The target is acyl carrier protein: MSSETDPDPAVADRLERFIRHEGRVAPSDSDFDRQVDLFSAGYLDSLGLLHLITYLEQDFGVVLDDEAFIDPDFVTIDGMSRLISRALRLVGPETQADVAR

The starting design is an 80-residue minibinder: DRREARRRELSRRLERILRLIERIMPLIDQKLERYERRGGDSGDDDDDDDDDDIVAFLKTMYALLDDAYDVLVEALEDDD

The two are predicted to dock like this:
């Protein structure tokens, strides 16, 4: 029995922290949440997208499938967390911990 | 120097992302063609709101990736 459609809370927490920093999200910004479209709302732009891709490789040790970038889930924290969790399963837990080798 | 090795590793990673973008942008074009074929042929105001949302997303992603591509090219050229 597998619940693979749910976002991994640990992945979502790390993503939110990165995106709040990258997008300079004000602590008082009550519109920011894990379901907002990060690009349409202006939290990330093309430079932010590049930084995000680099961050995913360095921090999570995975390269998302090409199809992930054309999946509408990509533009929200919850959706992206699901995509990352899926990719992490394909590379295995040891690889997740040892990305810099 | 270990700092130089890290910079070379970063440059190779940026090149990999550049090639990723080169693969993704044609996929976006192919997907847009499918939606435009679907949505553009109905004469009776058969516009599907779901198709408009997906088309808007794909066009936004294409523009973001195109701009990111230019940034990457400049970053890699500056290392020369």
């Amino acid at each position: 029995m597998s619940s693979e459609t749910d976002p991994d809370p640990a992945v979502a927490d790390r993503l939110e922290r990165f995106i709040r920093h990258e997008g300079r999200v004000a602590p008082s910004d009550s519109d920011f949440d894990r379901q907002v479209d990060l690009f349409s709302a202006g939290y990330l732009d093309s430079l932010g997208l590049l930084h995000l891709i680099t961050y995913l490789e360095q921090d999570f040790g995975v390269v998302l499938d090409d199809e992930a970038f054309i999946d509408p889930d990509f533009v929200t924290i919850d959706g992206m967390s699901r995509l990352i969790s899926r990719a992490l399963r394909l590379v295995g837990p040891e690889t997740q911990a040892d990305v810099a080798r | 120097d270990r700092r130089e090795a890290r910079r070379r590793e970063l440059s190779r990673r940026l090149e990999r992302i550049l090639r990723l973008i080169e693969r993704i942008m044609p996929l976006i074009d192919q997907k847009l063609e499918r939606y435009e074929r679907r949505g553009g042929d109905s004469g009776d105001d058969d516009d599907d709101d779901d198709d408009d949302d997906i088309v808007a997303f794909l066009k936004t992603m294409y523009a973001l990736l195109d701009d990111a591509y230019d940034v990457l090219v400049e970053a890699l050229e500056d290392d020369d």

The site on the target is largely helical. Its hydrophobic surface includes F39, L47, L49, L50, I53, F69, I70, P72, F74 and V75, alongside polar S46 and T54 and acidic E57 and D66. The binder covers it with two helices: helix 1 runs past target I53, E57 and D66, and helix 2 stretches from target P72 to L50. Both the structures and the binding changes described here are computed, not measured.

Round 1 makes M61L/L72F in helix 2, and predicted affinity falls sharply. Binder M61 rests against target F74, whereas leucine meets I70 instead. The new F72 keeps target L50 and reaches L47, but binder V71 loses its own contact with L50. Both substitutions stay hydrophobic, which suggests that shape matters here too.

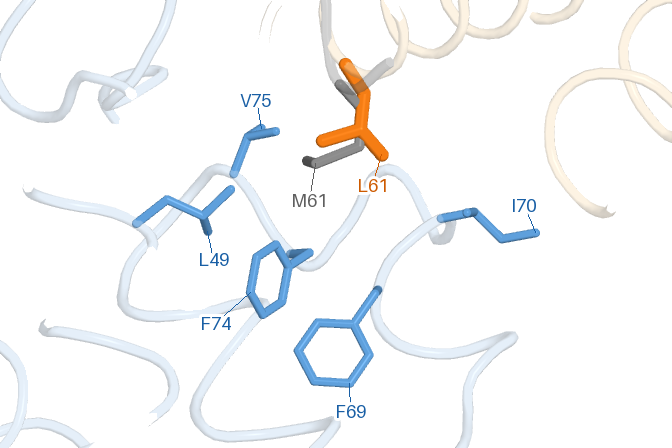
M61L near target F69, I70 and F74, with the old side chain gray, the new one orange and target residues blue. In every panel, a dashed line is a polar contact in that particular model; the text counts only contacts that most of the models share.

Round 2, L58Q/L64V/L65I, is expected to reduce affinity greatly. In the parent, these leucines cover target I70, F39, D45, S46 and L49. The variant cannot be placed reliably, so any explanation is tentative: glutamine may be too polar beside target I70, or the branched replacements may fit poorly.

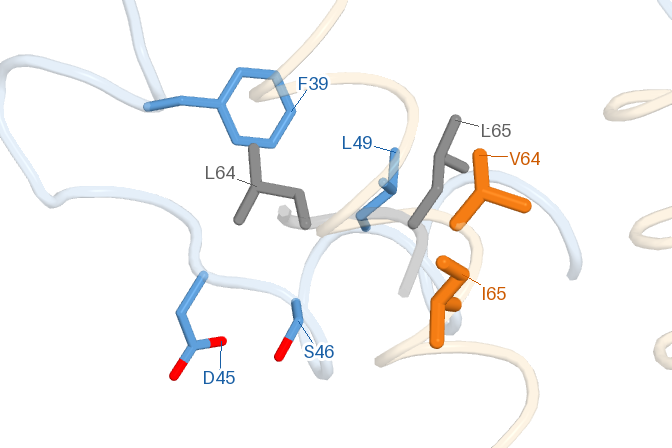
L64V/L65I overlaid on the parent's pose, with target F39, D45, S46 and L49.

With R13H/L20K in round 3, predicted binding is improved. In helix 1, R13 only grazes target Q58, while histidine lies against T54 and hydrogen-bonds to it. K20 keeps leucine's contact with target F69, adding a salt bridge to D66 and a hydrogen bond to the backbone of target L64. Lysine plausibly suits this border because its stem is nonpolar and its tip charged. Either substitution could account for the gain, and both pass into the new parent.

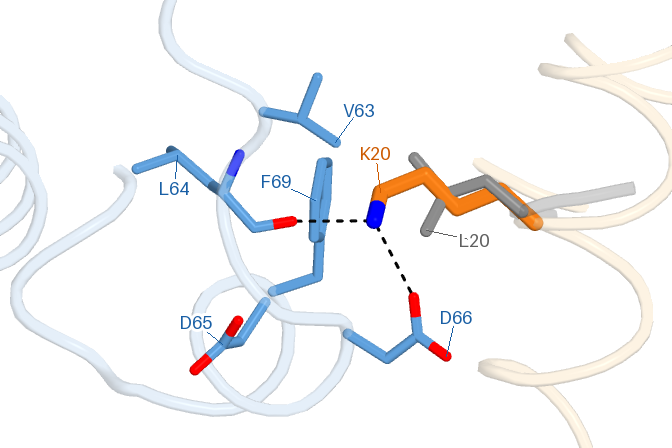
L20K beside target L64, D66 and F69.

Round 4 tries R16P/K31R/A68E/L72Y, and predicted affinity drops steeply. Proline removes the salt bridge from binder R16 to target E57 and probably distorts helix 1, where H13 loses target T54. E68 brings a charge against target S46 and hydrophobic L47 and L50, a likely further cost. R31 gains firmer contact with target I70, and Y72 stays on L50.

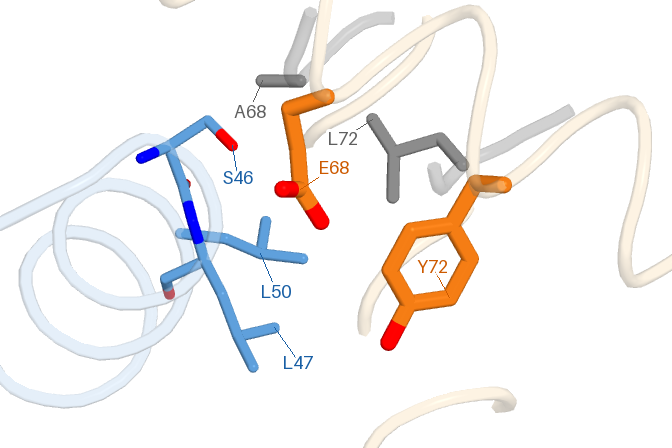
A68E/L72Y with target S46, L47 and L50.

In round 5, L64I/D78A/D79L is expected to enhance affinity. Binder I64 retains contact with target F39 and the backbone hydrogen bond to S46, but trades acidic D45 for L49, a more natural partner for a hydrocarbon. Binder M61 also gains target F39. Positions 78 and 79 make no lasting target contact, so L64I is the likeliest cause, though it is not isolated. All three are carried forward.

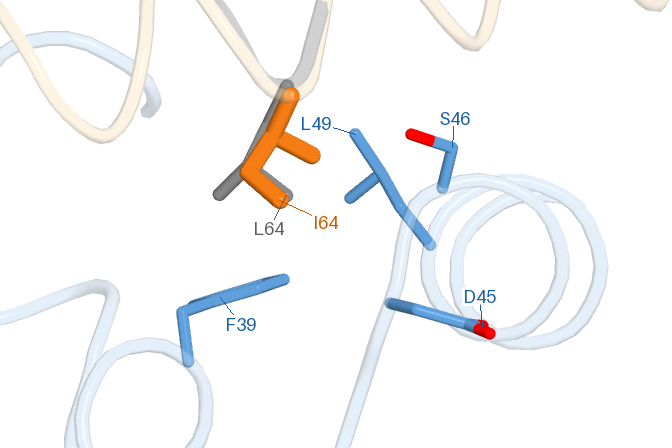
L64I among target F39, D45, S46 and L49.

Round 6 introduces D44G/I54M/L65F, leaving predicted binding essentially unchanged. Binder M54 reaches target P72, and F65 adds target F69 while keeping L49, but binder L58 loses I70. Position 44, in the binder's loop, stays out of the interface. The gains and the loss may cancel, and the parent is kept.

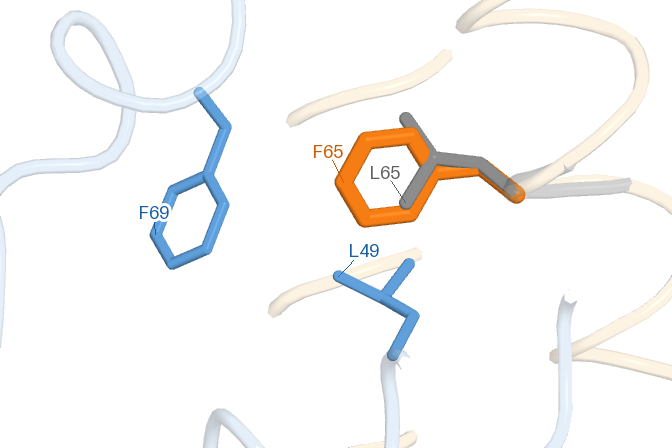
L65F with target L49 and F69.

For R16M/M61F in round 7, predicted binding is greatly reduced. M16 still touches target E57 but cannot form a salt bridge. F61 adds target L49 and F69 to its existing partners F39 and F74, while binder L58 loses I70. The missing charge, the bulkier ring or both may be responsible; broader contact does not guarantee a better fit.

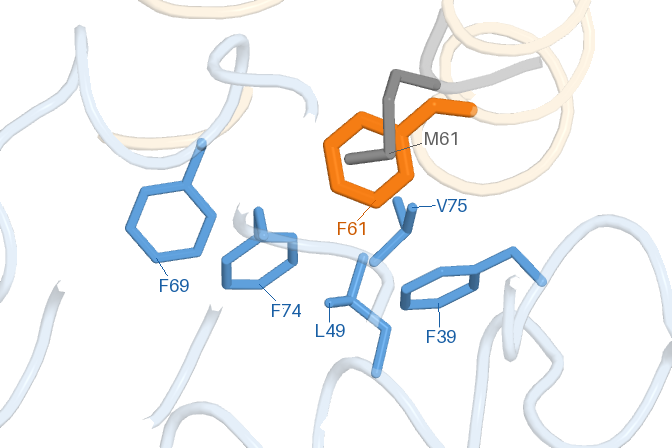
M61F among target F39, L49, F69 and F74.

Round 8 combines I17T/L27V/I64R/L72I, and predicted affinity falls a long way. T17 loosens the contact with target I53. R64 keeps the backbone hydrogen bond to target S46, but gives up L49 and sets a charged side chain against F39. Binder D67 also loses a hydrogen bond to target S46, while V27 and I72 change little. Added polarity on hydrophobic surface is a plausible cause.

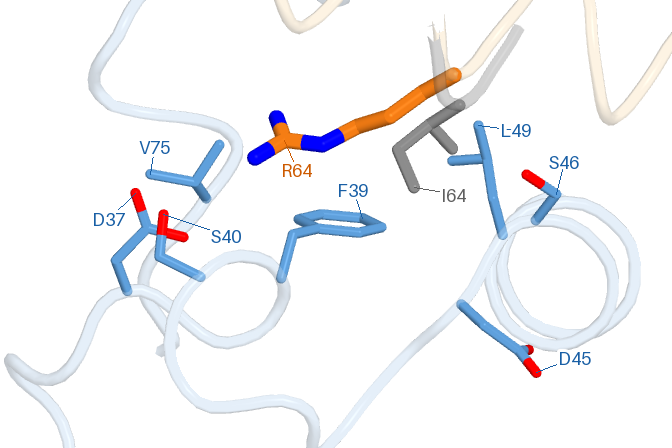
I64R near target F39, D45, S46 and L49.

Round 9, R16E/K20A/R23S/D67G, is expected to reduce affinity severely. No dependable bound arrangement emerges. The substitutions remove the side chains that pair with target E57 and D66 and hydrogen-bond to S46 in the parent, and E16 would probably repel target E57.

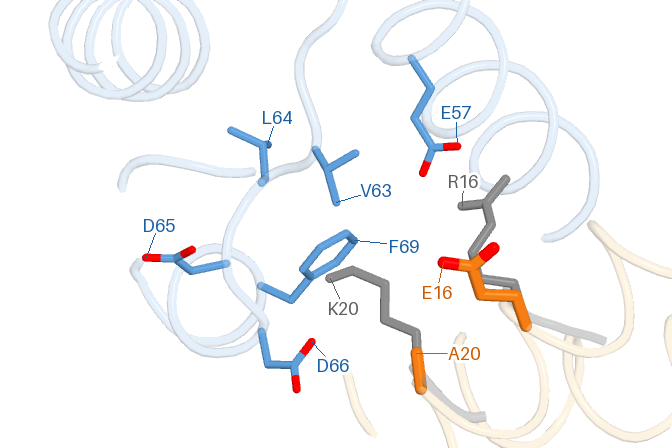
R16E/K20A overlaid on the parent's pose, with target E57, L64, D66 and F69.

With I24L/L27V/A68E/L72K in round 10, predicted affinity falls sharply. In the parent, I24 touches target D66 and F69, L27 sits at the fringe, and A68 and L72 both meet target L50. The variant's placement is uncertain, but flanking that leucine with charges seems a likely penalty.

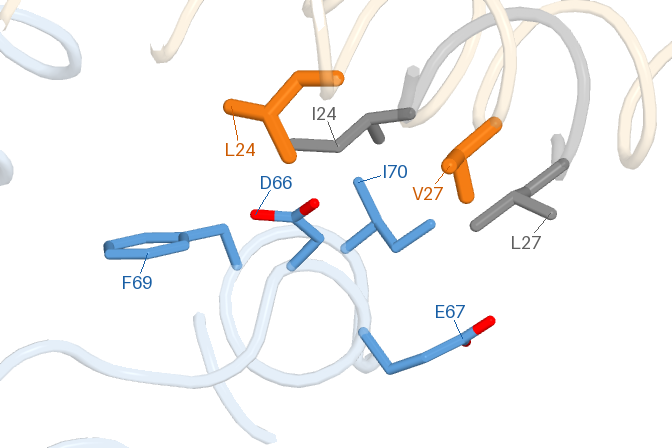
I24L/L27V near target D66, F69 and I70.

Round 11 tests R16M/L72Y, and predicted binding is reduced. Y72 stays on target L50 and hydrogen-bonds to the target backbone at S46 and L50. However, M16 forfeits the salt bridge to target E57, and binder L58, M61 and I64 lose target I70, F39 and L49, respectively. The new hydrogen bonds apparently do not repay these losses.

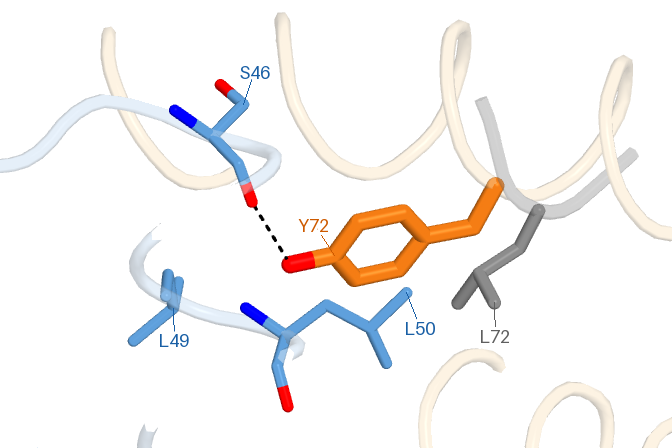
L72Y beside target S46, L49 and L50.

In round 12, R23V/F57M/M61F lowers predicted affinity. V23 touches target D66 without arginine's salt bridge. M57 holds target P72 and V75 but not I70 and D71, which the broader ring also covers. F61 adds target L49, and binder L58 again loses I70. Lost charge pairing and thinner coverage of I70 may both contribute.

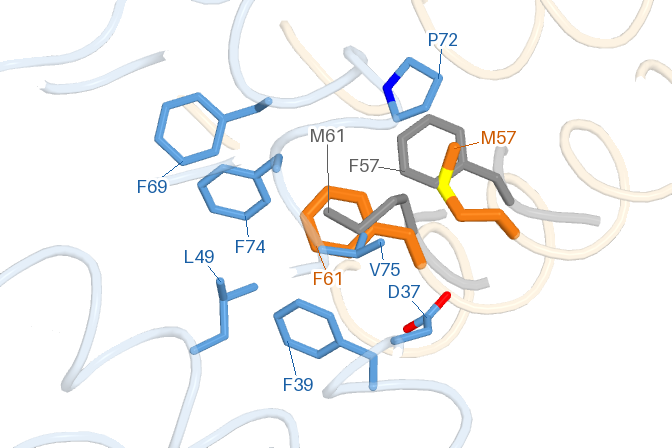
F57M/M61F with target F39, L49, P72, F74 and V75.

Round 13 makes I24N/I28V in helix 1 and is expected to reduce affinity. Both positions keep their target partners, D66 and F69 for N24 and I70 for V28, while some helix 2 contacts shift. The contacts do not clearly explain the result, though a polar amide and a shorter side chain may cover this surface less well.

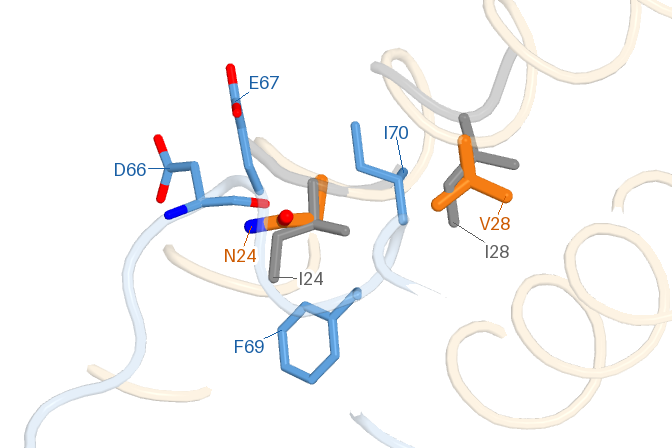
I24N/I28V beside target D66, F69 and I70.

After T60S/L65F/E74A in round 14, predicted affinity stays about level. F65 again adds target F69, while binder L58 loses I70 and M61 loses F39. Binder positions 60 and 74 have little or no target contact either way. As in round 6, the ring seems to redistribute packing without net benefit, and the parent stands.

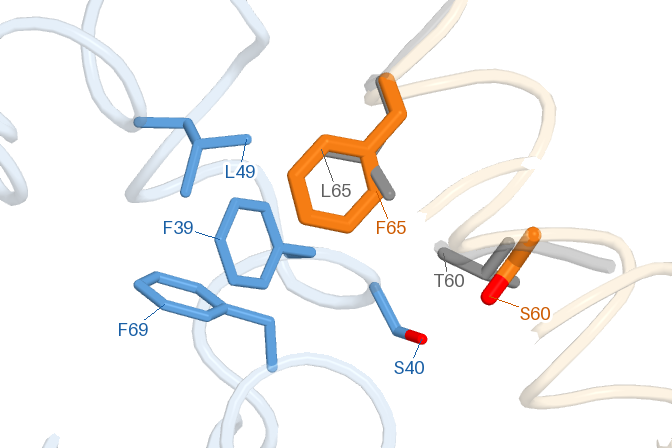
T60S/L65F with target F39, S40, L49 and F69.

Round 15 brings R16L/K20E/R23F/A68L, and predicted binding is much reduced. The variant has no trustworthy position on the target. The basic side chains facing target E57 and D66 are gone, E20 would put like charges together at D66, and L68 might crowd target L50.

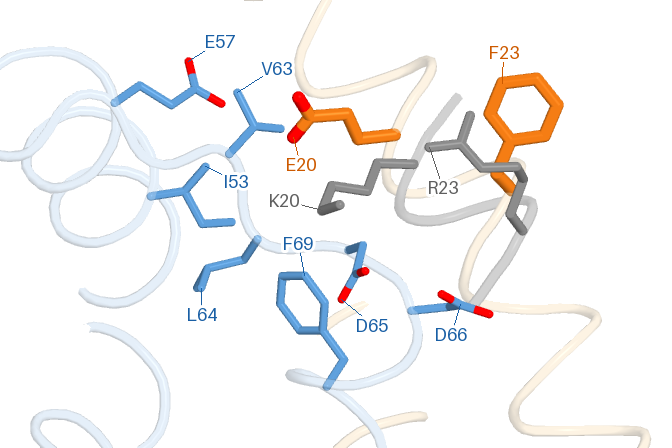
K20E/R23F near target E57, D66 and F69.

With S42A/V71I/V73L/D80S in round 16, predicted affinity rises. Binder V71 meets only target L50, whereas isoleucine, one carbon larger, also reaches S46 and L47. Binder M61 loses target F39. The other substituted positions make no stable target contact, so the wider reach of I71 is the probable, but unisolated, explanation. All four substitutions are kept.

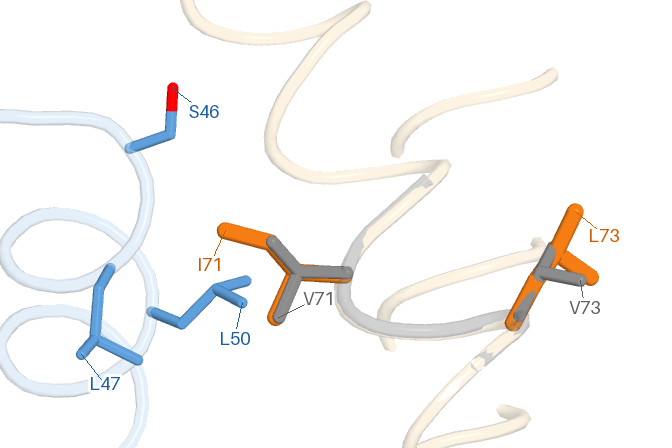
V71I/V73L with target S46, L47 and L50.

The best design combines rounds 3, 5 and 16, and its predicted binding is far better than that of the starting design: DRREARRRELSRHLERILRKIERIMPLIDQKLERYERRGGDAGDDDDDDDDDDIVAFLKTMYAILDDAYDILLEALEALS

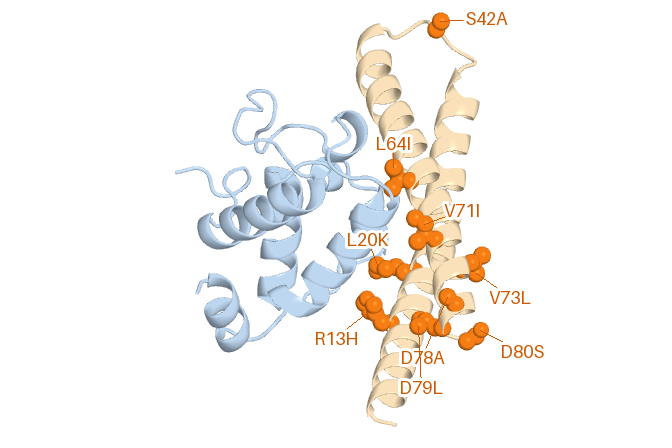
The final complex, with the target pale blue, the binder pale orange and side chains that differ from the start as orange spheres.

Against this target, the predictions favor hydrophobic packing bordered by well-matched polar groups, although every round changes several residues, so individual roles remain inferences. On binder helix 1, they favor positive side chains at 16, 20 and 23, facing target E57 and D66, and a hydrogen-bonding histidine at 13 beside target T54. Isoleucines at 17, 24 and 28 cover target I53, F69 and I70.

On binder helix 2, the preferred pattern is aromatic F57, flexible M61, small A68 and aliphatic L58, I64, I71 and L72, with D67 hydrogen-bonding to target S46. Position 65 appears to accept leucine or phenylalanine. The predictions argue against removing or reversing the positive charges at 16, 20 and 23, placing charges against target F39 or L50, and putting aromatic rings at binder positions 61 or 72, even when they add contacts.